The target is 1-acyl-sn-glycerol-3-phosphate acyltransferase from Fusobacterium.

Target sequence: MIRELFYGSVVKFLCHFIIGREVEGKEILPEKGPAILIANHNSHLDALMILSLFPRNQIRNIYAVGAKDYFFRNPILSFFSKHFIGVIPLDRKVKKEEILNPIYTAIEEGKILLIFPEGTRNLKGTISPFKNGISKIAQKYPELAFYPIVLSGLRRVLAKNEKIMVPFISHIYIKPAEFYHSERHEFMDRIFQIFSQQLEHEKNM

Starting nanobody, numbered sequentially along the chain: EVQLVESGGGVVQPGGSLRLSCVASRIISRLGNMAWYRQTPGNQRDWLATIFKNNRIVYADSVKGRFTVSRDNAKNTVYLQMNSLRPEDTALYYCRDTKRDYWGQGTLVTVSS

Here is the predicted structure of the unmutated complex.
């Protein structure tokens, strides 16, 4: 209830003041969960922009996944994260095998989950626990569709010396669903390749 | 303790049909997402289909259109209807409780003339 009203109001507010979401592939988005949306980072605004792409009546089934020690630091932020944004906390201080349990529960409940893989070292370095978690989820649920959502970042539509409010454009590319096949590293490589190719294509445009 | 028991396997000719059942023990307070897998000797288990708690069903491409999954929550049972069977469908078939990662013992399906 509160989230439906918030996203109804927030969607109108964001669209009016932030302006340009150039969205490619919106029709690809899942109509029904469970499903995973994987987006390159980096802000609370990104989560709101992505979640607002869904119909208002679906918002109860869509959650972002976020670090508990960041989104739930104090009572005010905890209330906002839980009841307005719709964040499922991940507690990185629990046992390794228990970290993903809230995600497994949400998948069993048929939720659509937005996950932002944290930045990590290159493919030859240590993979962060969050990236490891994505491949582990995929391995556990071979039927689960993973939708890459590539954000090319915010950029100003108008020059900084303009008199009016400088709007931001976020380019959102929704890619076809990916499924786990046989190897966790192979799955993650396919996901990263999709992000890399789209972002490289954007640079060359 | 969760116990899954598959049944309904047997020998069938190519083009034939079989219906497999997977019964879950009453210890489970409710049936969650359930999946079907199969395994040939010397190979890893292949995922075939999953039925979600909300009754949405997803099939692997290899069996889409030939296999159908259903559930009966009153009986704590999941079914796999297999049609247009081929010799390559010969395998040991398993059901799985995906959240708890429990597996049944398997039921053998043999497709041969």
């Amino acid at each position: 209830m509160i989230r439906e009203l918030f996203y109804g109001s927030v969607v109108k507010f964001l669209c009016h003041f932030i302006i340009g979401r150039e969205v490619e592939g919106k029709e690809i988005l899942p109509e029904k969960g469970p499903a995973i949306l994987i987006a390159n980072h980096n802000s609370h605004l990104d989560a709101l922009m992505i979640l607002s792409l869904f119909p208002r009546n679906q918002i109860r089934n869509i959650y972002a996944v976020g670090a508990k020690d960041y989104f739930f630091r104090n009572p005010i932020l905890s209330f906002f994260s839980k009841h307005f944004i719709g964040v499922i906390p991940l507690d990185r201080k629990v046992k390794k095998e228990e970290i993903l349990n809230p995600i497994y529960t949400a998948i069993e409940e048929g939720k659509i989950l937005l996950i932002f893989p944290e930045g990590t070292r290159n493919l030859k370095g240590t993979i962060s626990p969050f990236k490891n978690g994505i491949s582990k989820i995929a391995q556990k649920y071979p039927e689960l569709a993973f939708y890459p959502i590539v954000l090319s970042g915010l950029r100003r539509v108008l020059a900084k010396n303009e008199k009016i409010m400088v709007p931001f454009i976020s380019h959102i590319y929704i890619k076809p669903a990916e499924f786990y096949h046989s190897e966790r590293h192979e799955f993650m490589d396919r996901i990263f390749q999709i992000f890399s190719q789209q972002l490289e294509h954007e640079k060359n445009m | 303790e969760v116990q899954l028991v598959e049944s309904g396997g047997g020998v069938v000719q190519p083009g034939g049909s079989l219906r497999l059942s997977c019964v879950a023990s009453r210890i489970i307070s409710r049936l969650g997402n359930m999946a079907w897998y199969r395994q040939t000797p010397g190979n890893q288990r292949d995922w075939l289909a999953t039925i979600f708690k909300n009754n949405r069903i997803v099939y692997a491409d290899s069996v889409k259109g030939r296999f159908t999954v259903s559930r009966d929550n009153a009986k704590n049972t999941v079914y796999l209807q297999m049609n247009s069977l081929r010799p390559e469908d010969t395998a040991l078939y398993y059901c799985r409780d995906t959240k708890r990662d429990y597996w049944g013992q398997g039921t053998l399906v043999t497709v041969s003339s």

Every structure and binding outcome here comes from computation, and none from measurement.

We begin with N33R in the binder's CDR1. Asn33 has no contacts we can assign, since the starting design has no reliable placement on the target. The variant is a poorer predicted binder. It also fails to settle, so contacts cannot explain the difference, and we keep the start as our baseline.

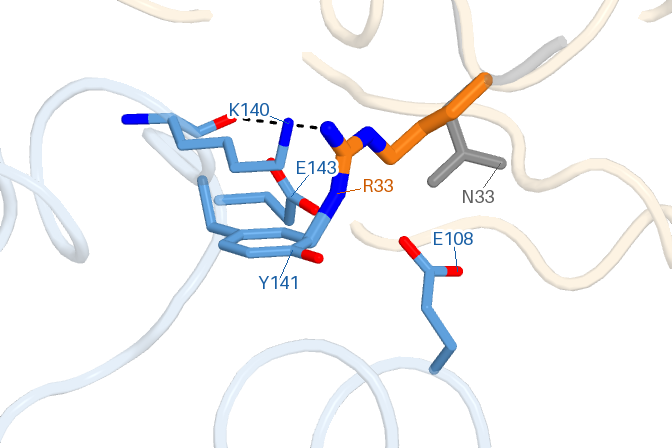
N33R near target Glu108 and Tyr141, with the old binder laid onto the new pose; in close-ups, old side chains are gray, new ones orange and target residues blue. Only one of the repeated predictions is pictured each time, with dashes for its possible hydrogen bonds; the text counts only contacts that most of the models share.

Next comes N33S, replacing the same unplaced asparagine. This is a far better predicted binder and becomes the baseline. The nanobody now docks convincingly, with Ser33 hydrogen-bonding to target Glu108 through both backbone and side chain. Probably a small hydroxyl group can engage the carboxylate while letting the loop approach closely.

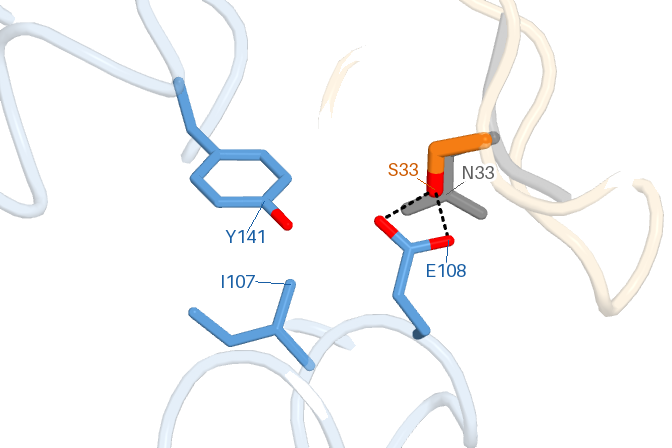
N33S beside target Ile107, Glu108 and Tyr141.

Now take G32Y/R96D/T98E/K99Y. In CDR1, Gly32 grazes target Glu108. In CDR3, Arg96, Thr98 and Lys99 all hydrogen-bond with target Lys140, although Arg96 also brings a like charge near it. Thr98 rests against target Lys140 and Tyr141, while Lys99 lies along target Tyr104 and Glu108 and bonds to Thr105. We get a far poorer predicted binder, with no dependable docking. So much changes at once that we cannot blame any single replacement.

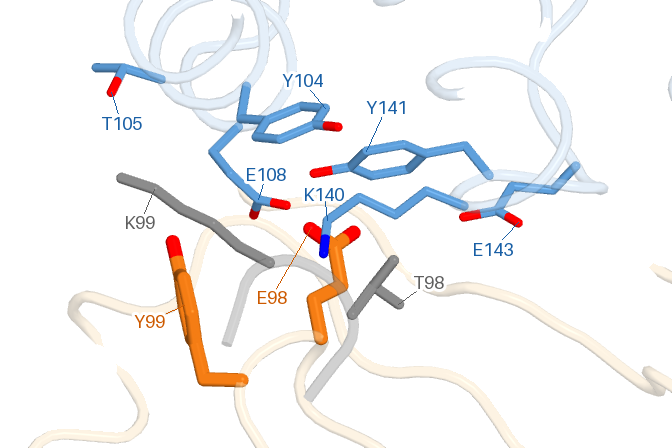
K99Y and T98E, laid onto the earlier pose, near target Glu108, Lys140 and Tyr141.

T50R takes us to CDR2, where Thr50 touches and hydrogen-bonds to target Glu143. The variant is about as good a predicted binder, so threonine stays. Arg50 forms a salt bridge with Glu143 and contacts target Tyr141. However, binder Phe52 trades Glu143 for Glu108, and binder Arg56 and Lys99 lose contacts. The gains and losses may simply cancel.

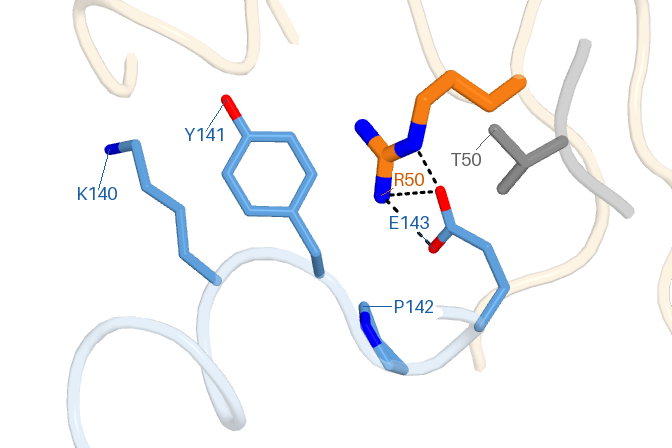
T50R with target Tyr141 and Glu143.

In K53I/K99I, both original lysines lean on target Glu108, and Lys99 also holds Tyr104, Thr105 and Lys140. The result is a far poorer predicted binder that no longer finds a clear position. Removing both positive charges beside an acid could be costly, as could isoleucine's branching near the backbone, but this step cannot separate those effects.

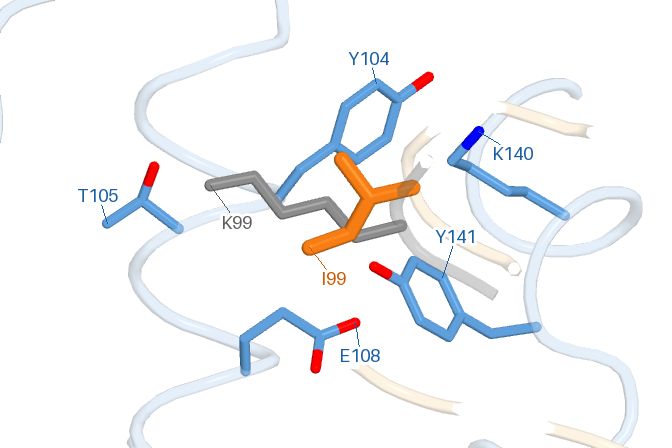
K99I near target Tyr104, Thr105, Glu108 and Lys140.

T98N changes the CDR3 threonine that sits against target Lys140 and Tyr141. This one is a poorer predicted binder. Asn98 keeps the backbone hydrogen bond to Lys140 and the Tyr141 contact, and binder Phe52 now reaches Tyr141 too. But the packing against Lys140 goes, suggesting that the short amide fits less well without gaining a polar partner.

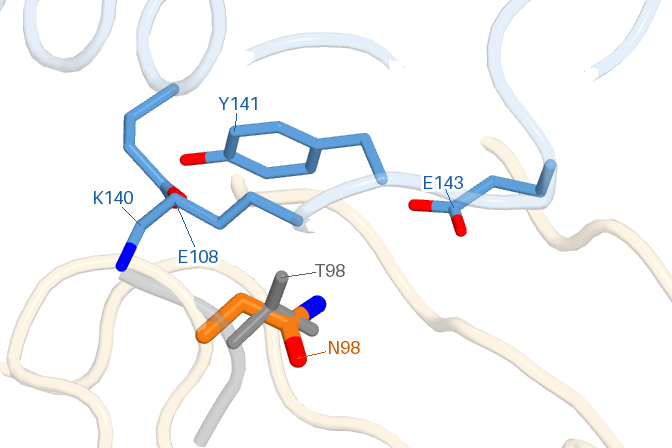
T98N among target Lys140, Tyr141 and Glu143.

The next step is G32V/N54V/R56S/K99R. Gly32 skims target Glu108, and Lys99 lies against it. In CDR2, Asn54 hydrogen-bonds to the target backbone at Gly33, and Arg56 does so at Lys32 and Pro34. Together, the replacements make a poorer predicted binder. Val32 still only brushes Glu108, Val54 meets target Glu109, and Ser56 hardly reaches the loop. Arg99 keeps the lysine's hydrogen bonds but leaves Glu108. Several losses could contribute, and none is isolated.

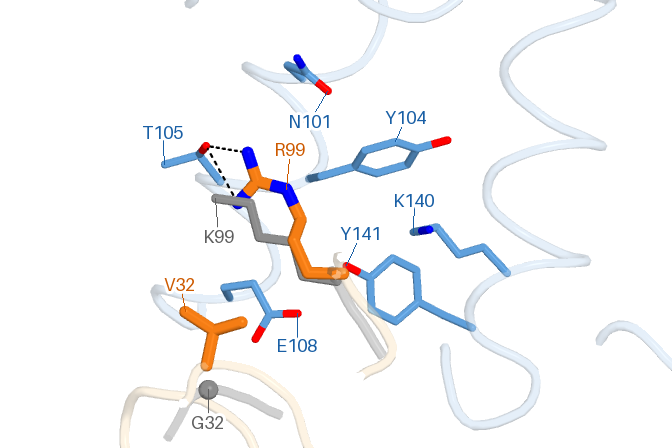
K99R and G32V near target Tyr104, Thr105, Glu108 and Lys140.

Consider R56V/I57L in CDR2. Arg56 has those backbone bonds to target Lys32 and Pro34, while Ile57 makes no lasting contact. Here we have a better predicted binder, and both replacements enter the baseline. Val56 nestles against Lys32, Leu57 stays off the target, and binder Phe52 gains contact with Tyr141. Nonpolar packing without a positive charge near the lysine may outweigh the lost bonds, though the credit belongs to the pair.

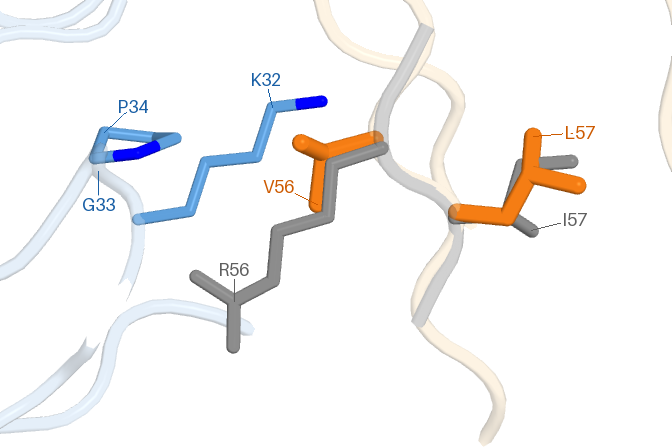
R56V and I57L beside target Lys32, Gly33 and Pro34.

D101A replaces a CDR3 aspartate that only just reaches target Lys140. It gives a far poorer predicted binder, and the docking becomes uncertain. So faint a contact hardly explains this. The negative charge may offset nearby positive ones, or help shape the loop.

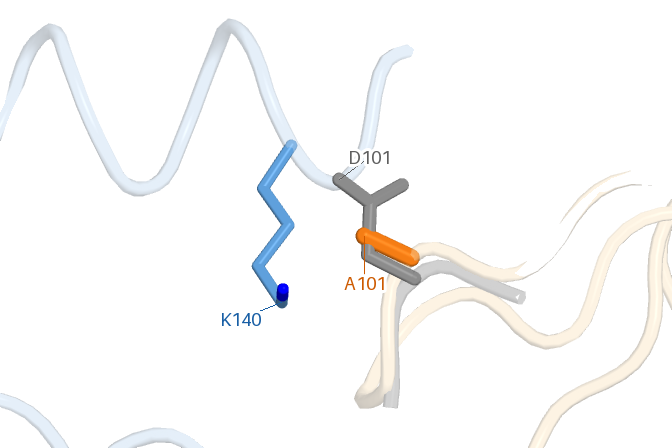
D101A near target Lys140.

With S33G/F52D, we change the serine bonded to target Glu108 and the CDR2 phenylalanine that covers target Pro34, Tyr141 and Glu143. The design is a far poorer predicted binder, without a trustworthy placement. Glycine lacks the hydroxyl, and aspartate swaps a ring for a negative charge near Glu143. Either could be responsible.

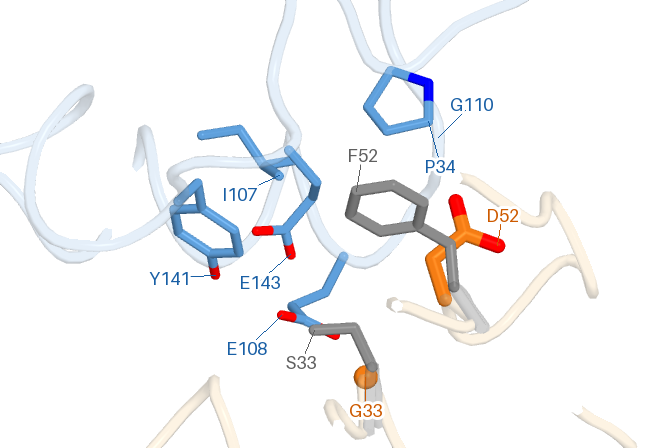
F52D and S33G, laid onto the earlier pose, near target Pro34, Glu108, Tyr141 and Glu143.

V56T/T98P alters the valine resting on target Lys32 and the threonine against Lys140 and Tyr141. Again we get a far poorer predicted binder. Thr56 merely grazes target Lys32 and Gly33. Pro98 retains the backbone bond and the Tyr141 contact but stops packing against Lys140. These changes seem modest for so large a drop, and proline may also constrain CDR3 unfavorably.

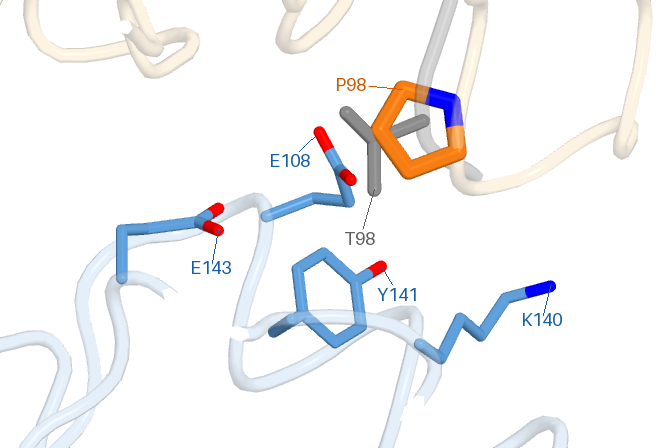
T98P with target Lys140, Tyr141 and Glu143.

F52H changes just the ring lying across target Pro34, Tyr141 and Glu143. That yields a far poorer predicted binder, with no settled arrangement on the target. Histidine is aromatic, but it is smaller and more polar, and probably covers the proline and tyrosine less well.

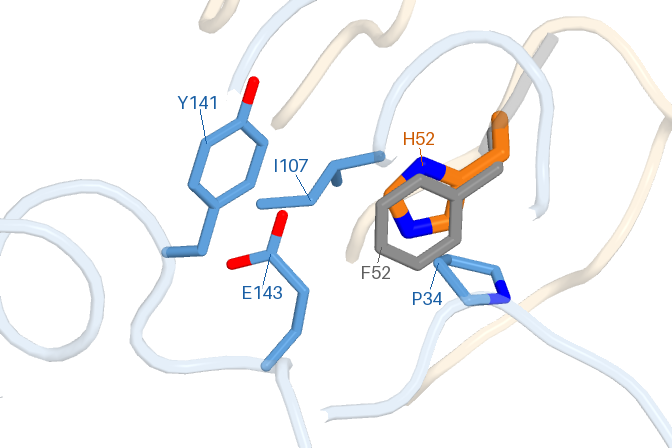
F52H, laid onto the earlier pose, near target Pro34, Tyr141 and Glu143.

T98W returns us to the threonine tucked against target Lys140 and Tyr141. The variant is a far poorer predicted binder and cannot be docked reliably. The bulky, rigid indole probably lacks room where CDR3 runs close to the target backbone.

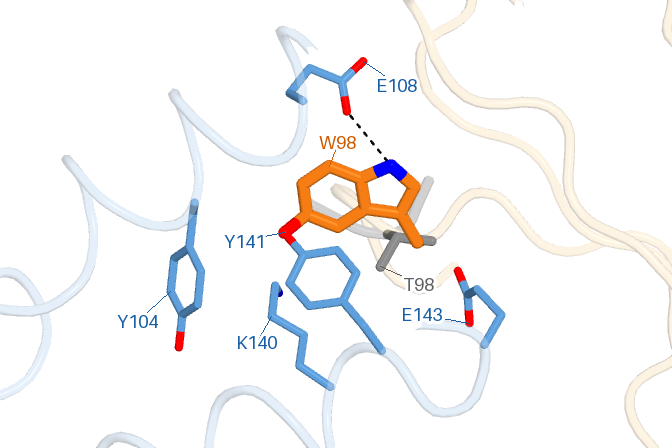
T98W near target Glu108, Lys140 and Tyr141.

Now F52T, again replacing the phenylalanine on target Pro34, Tyr141 and Glu143. This too is a far poorer predicted binder. Thr52 holds no consistent contact, the nanobody shifts, and binder Val56 leaves target Lys32. The ring apparently helps to position the rest of CDR2.

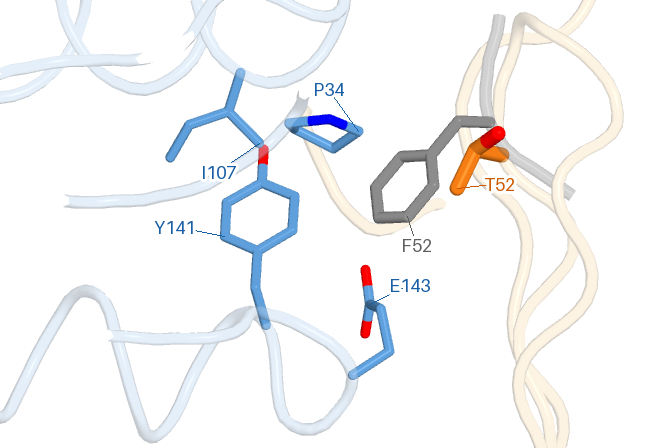
F52T near target Pro34, Tyr141 and Glu143.

F52W puts a larger ring in place of the one on target Pro34, Tyr141 and Glu143. It is a poorer predicted binder. Trp52 keeps all those partners and adds target Ile107, so the contacts do not explain the decline. Perhaps the extra bulk is awkward to accommodate.

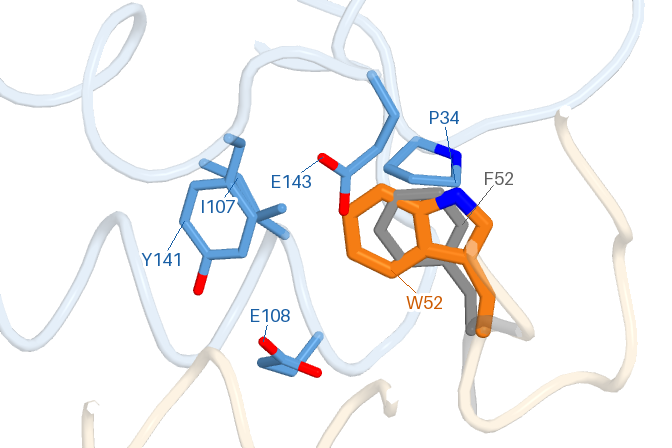
F52W among target Pro34, Ile107, Tyr141 and Glu143.

With V58K, we replace a CDR2 valine touching target Glu143. The change gives a better predicted binder, which becomes our baseline. Lys58 still lies against Glu143, with no salt bridge apparent. General attraction between the opposite charges is a plausible reason.

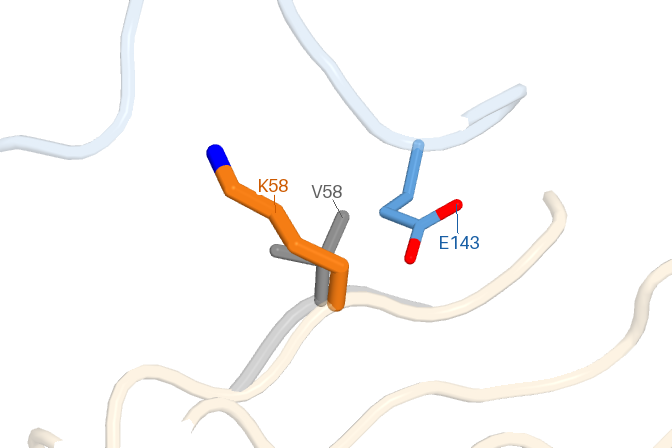
V58K beside target Glu143.

Then comes F52Y/T98Q/K99L/R100N. Phe52 covers target Pro34, Tyr141 and Glu143, and Thr98 meets Lys140 and Tyr141. Lys99 touches target Glu108 and bonds to Thr105 and Lys140, while Arg100 has no persistent partner. The combination is a better predicted binder, and we carry it forward.

Tyr52 and Gln98 each add a hydrogen bond to target Glu143, although Tyr52 leaves Tyr141 and Gln98 no longer packs against Lys140. Leu99 gives up Thr105 but keeps the Glu108 contact and the backbone bond to Lys140. Asn100 stays clear of the target. Elsewhere, binder Asp101 gains a salt bridge with Lys140, and binder Asn54 loses its bond to target Gly33. The new polar contacts and a less positive CDR3 may both help, but we cannot divide the credit.

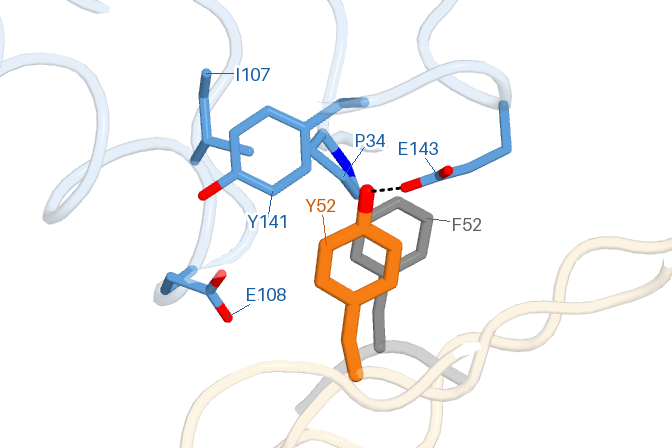
F52Y with target Pro34, Tyr141 and Glu143.

That design is the best overall. It carries N33S/F52Y/R56V/I57L/V58K/T98Q/K99L/R100N, has a confidently modelled interface, and is a far better predicted binder than the start.

Its sequence is: EVQLVESGGGVVQPGGSLRLSCVASRIISRLGSMAWYRQTPGNQRDWLATIYKNNVLKYADSVKGRFTVSRDNAKNTVYLQMNSLRPEDTALYYCRDQLNDYWGQGTLVTVSS

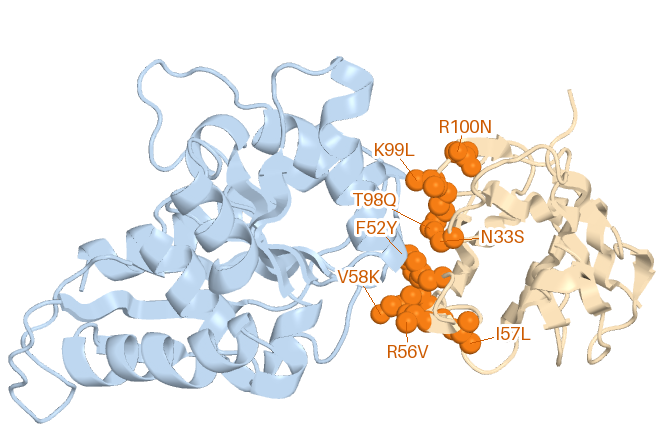
The whole final complex, with the target pale blue, the binder pale orange and side chains that differ from the start as orange spheres.

So what does this target want? At its helical Glu108, the predictions favor a small hydrogen-bond donor, binder Ser33, over asparagine or arginine. Beside target Pro34, they favor phenylalanine or tyrosine at binder position 52. Around target Glu143, they favor hydrogen-bonding partners, Thr50, Tyr52 and Gln98, with positive Lys58 nearby and framework Trp47 resting on Pro142 and Glu143. Near target Lys32, valine at binder position 56 is favored, though only tested alongside Leu57.

Target Lys140 anchors CDR3 through backbone-mediated bonds with binder Arg96, Gln98 and Leu99, and a salt bridge with Asp101. Position 98 appears to suit threonine or glutamine against target Tyr141, and position 99 can do without a charge, at least in the final combination.

The predictions argue against histidine, threonine or tryptophan at binder position 52, asparagine or tryptophan at 98, and swapping Asp101 for alanine. They also caution us against judging a replacement by added contacts alone: neither Arg50's salt bridge nor Trp52's wider reach makes a better predicted binder.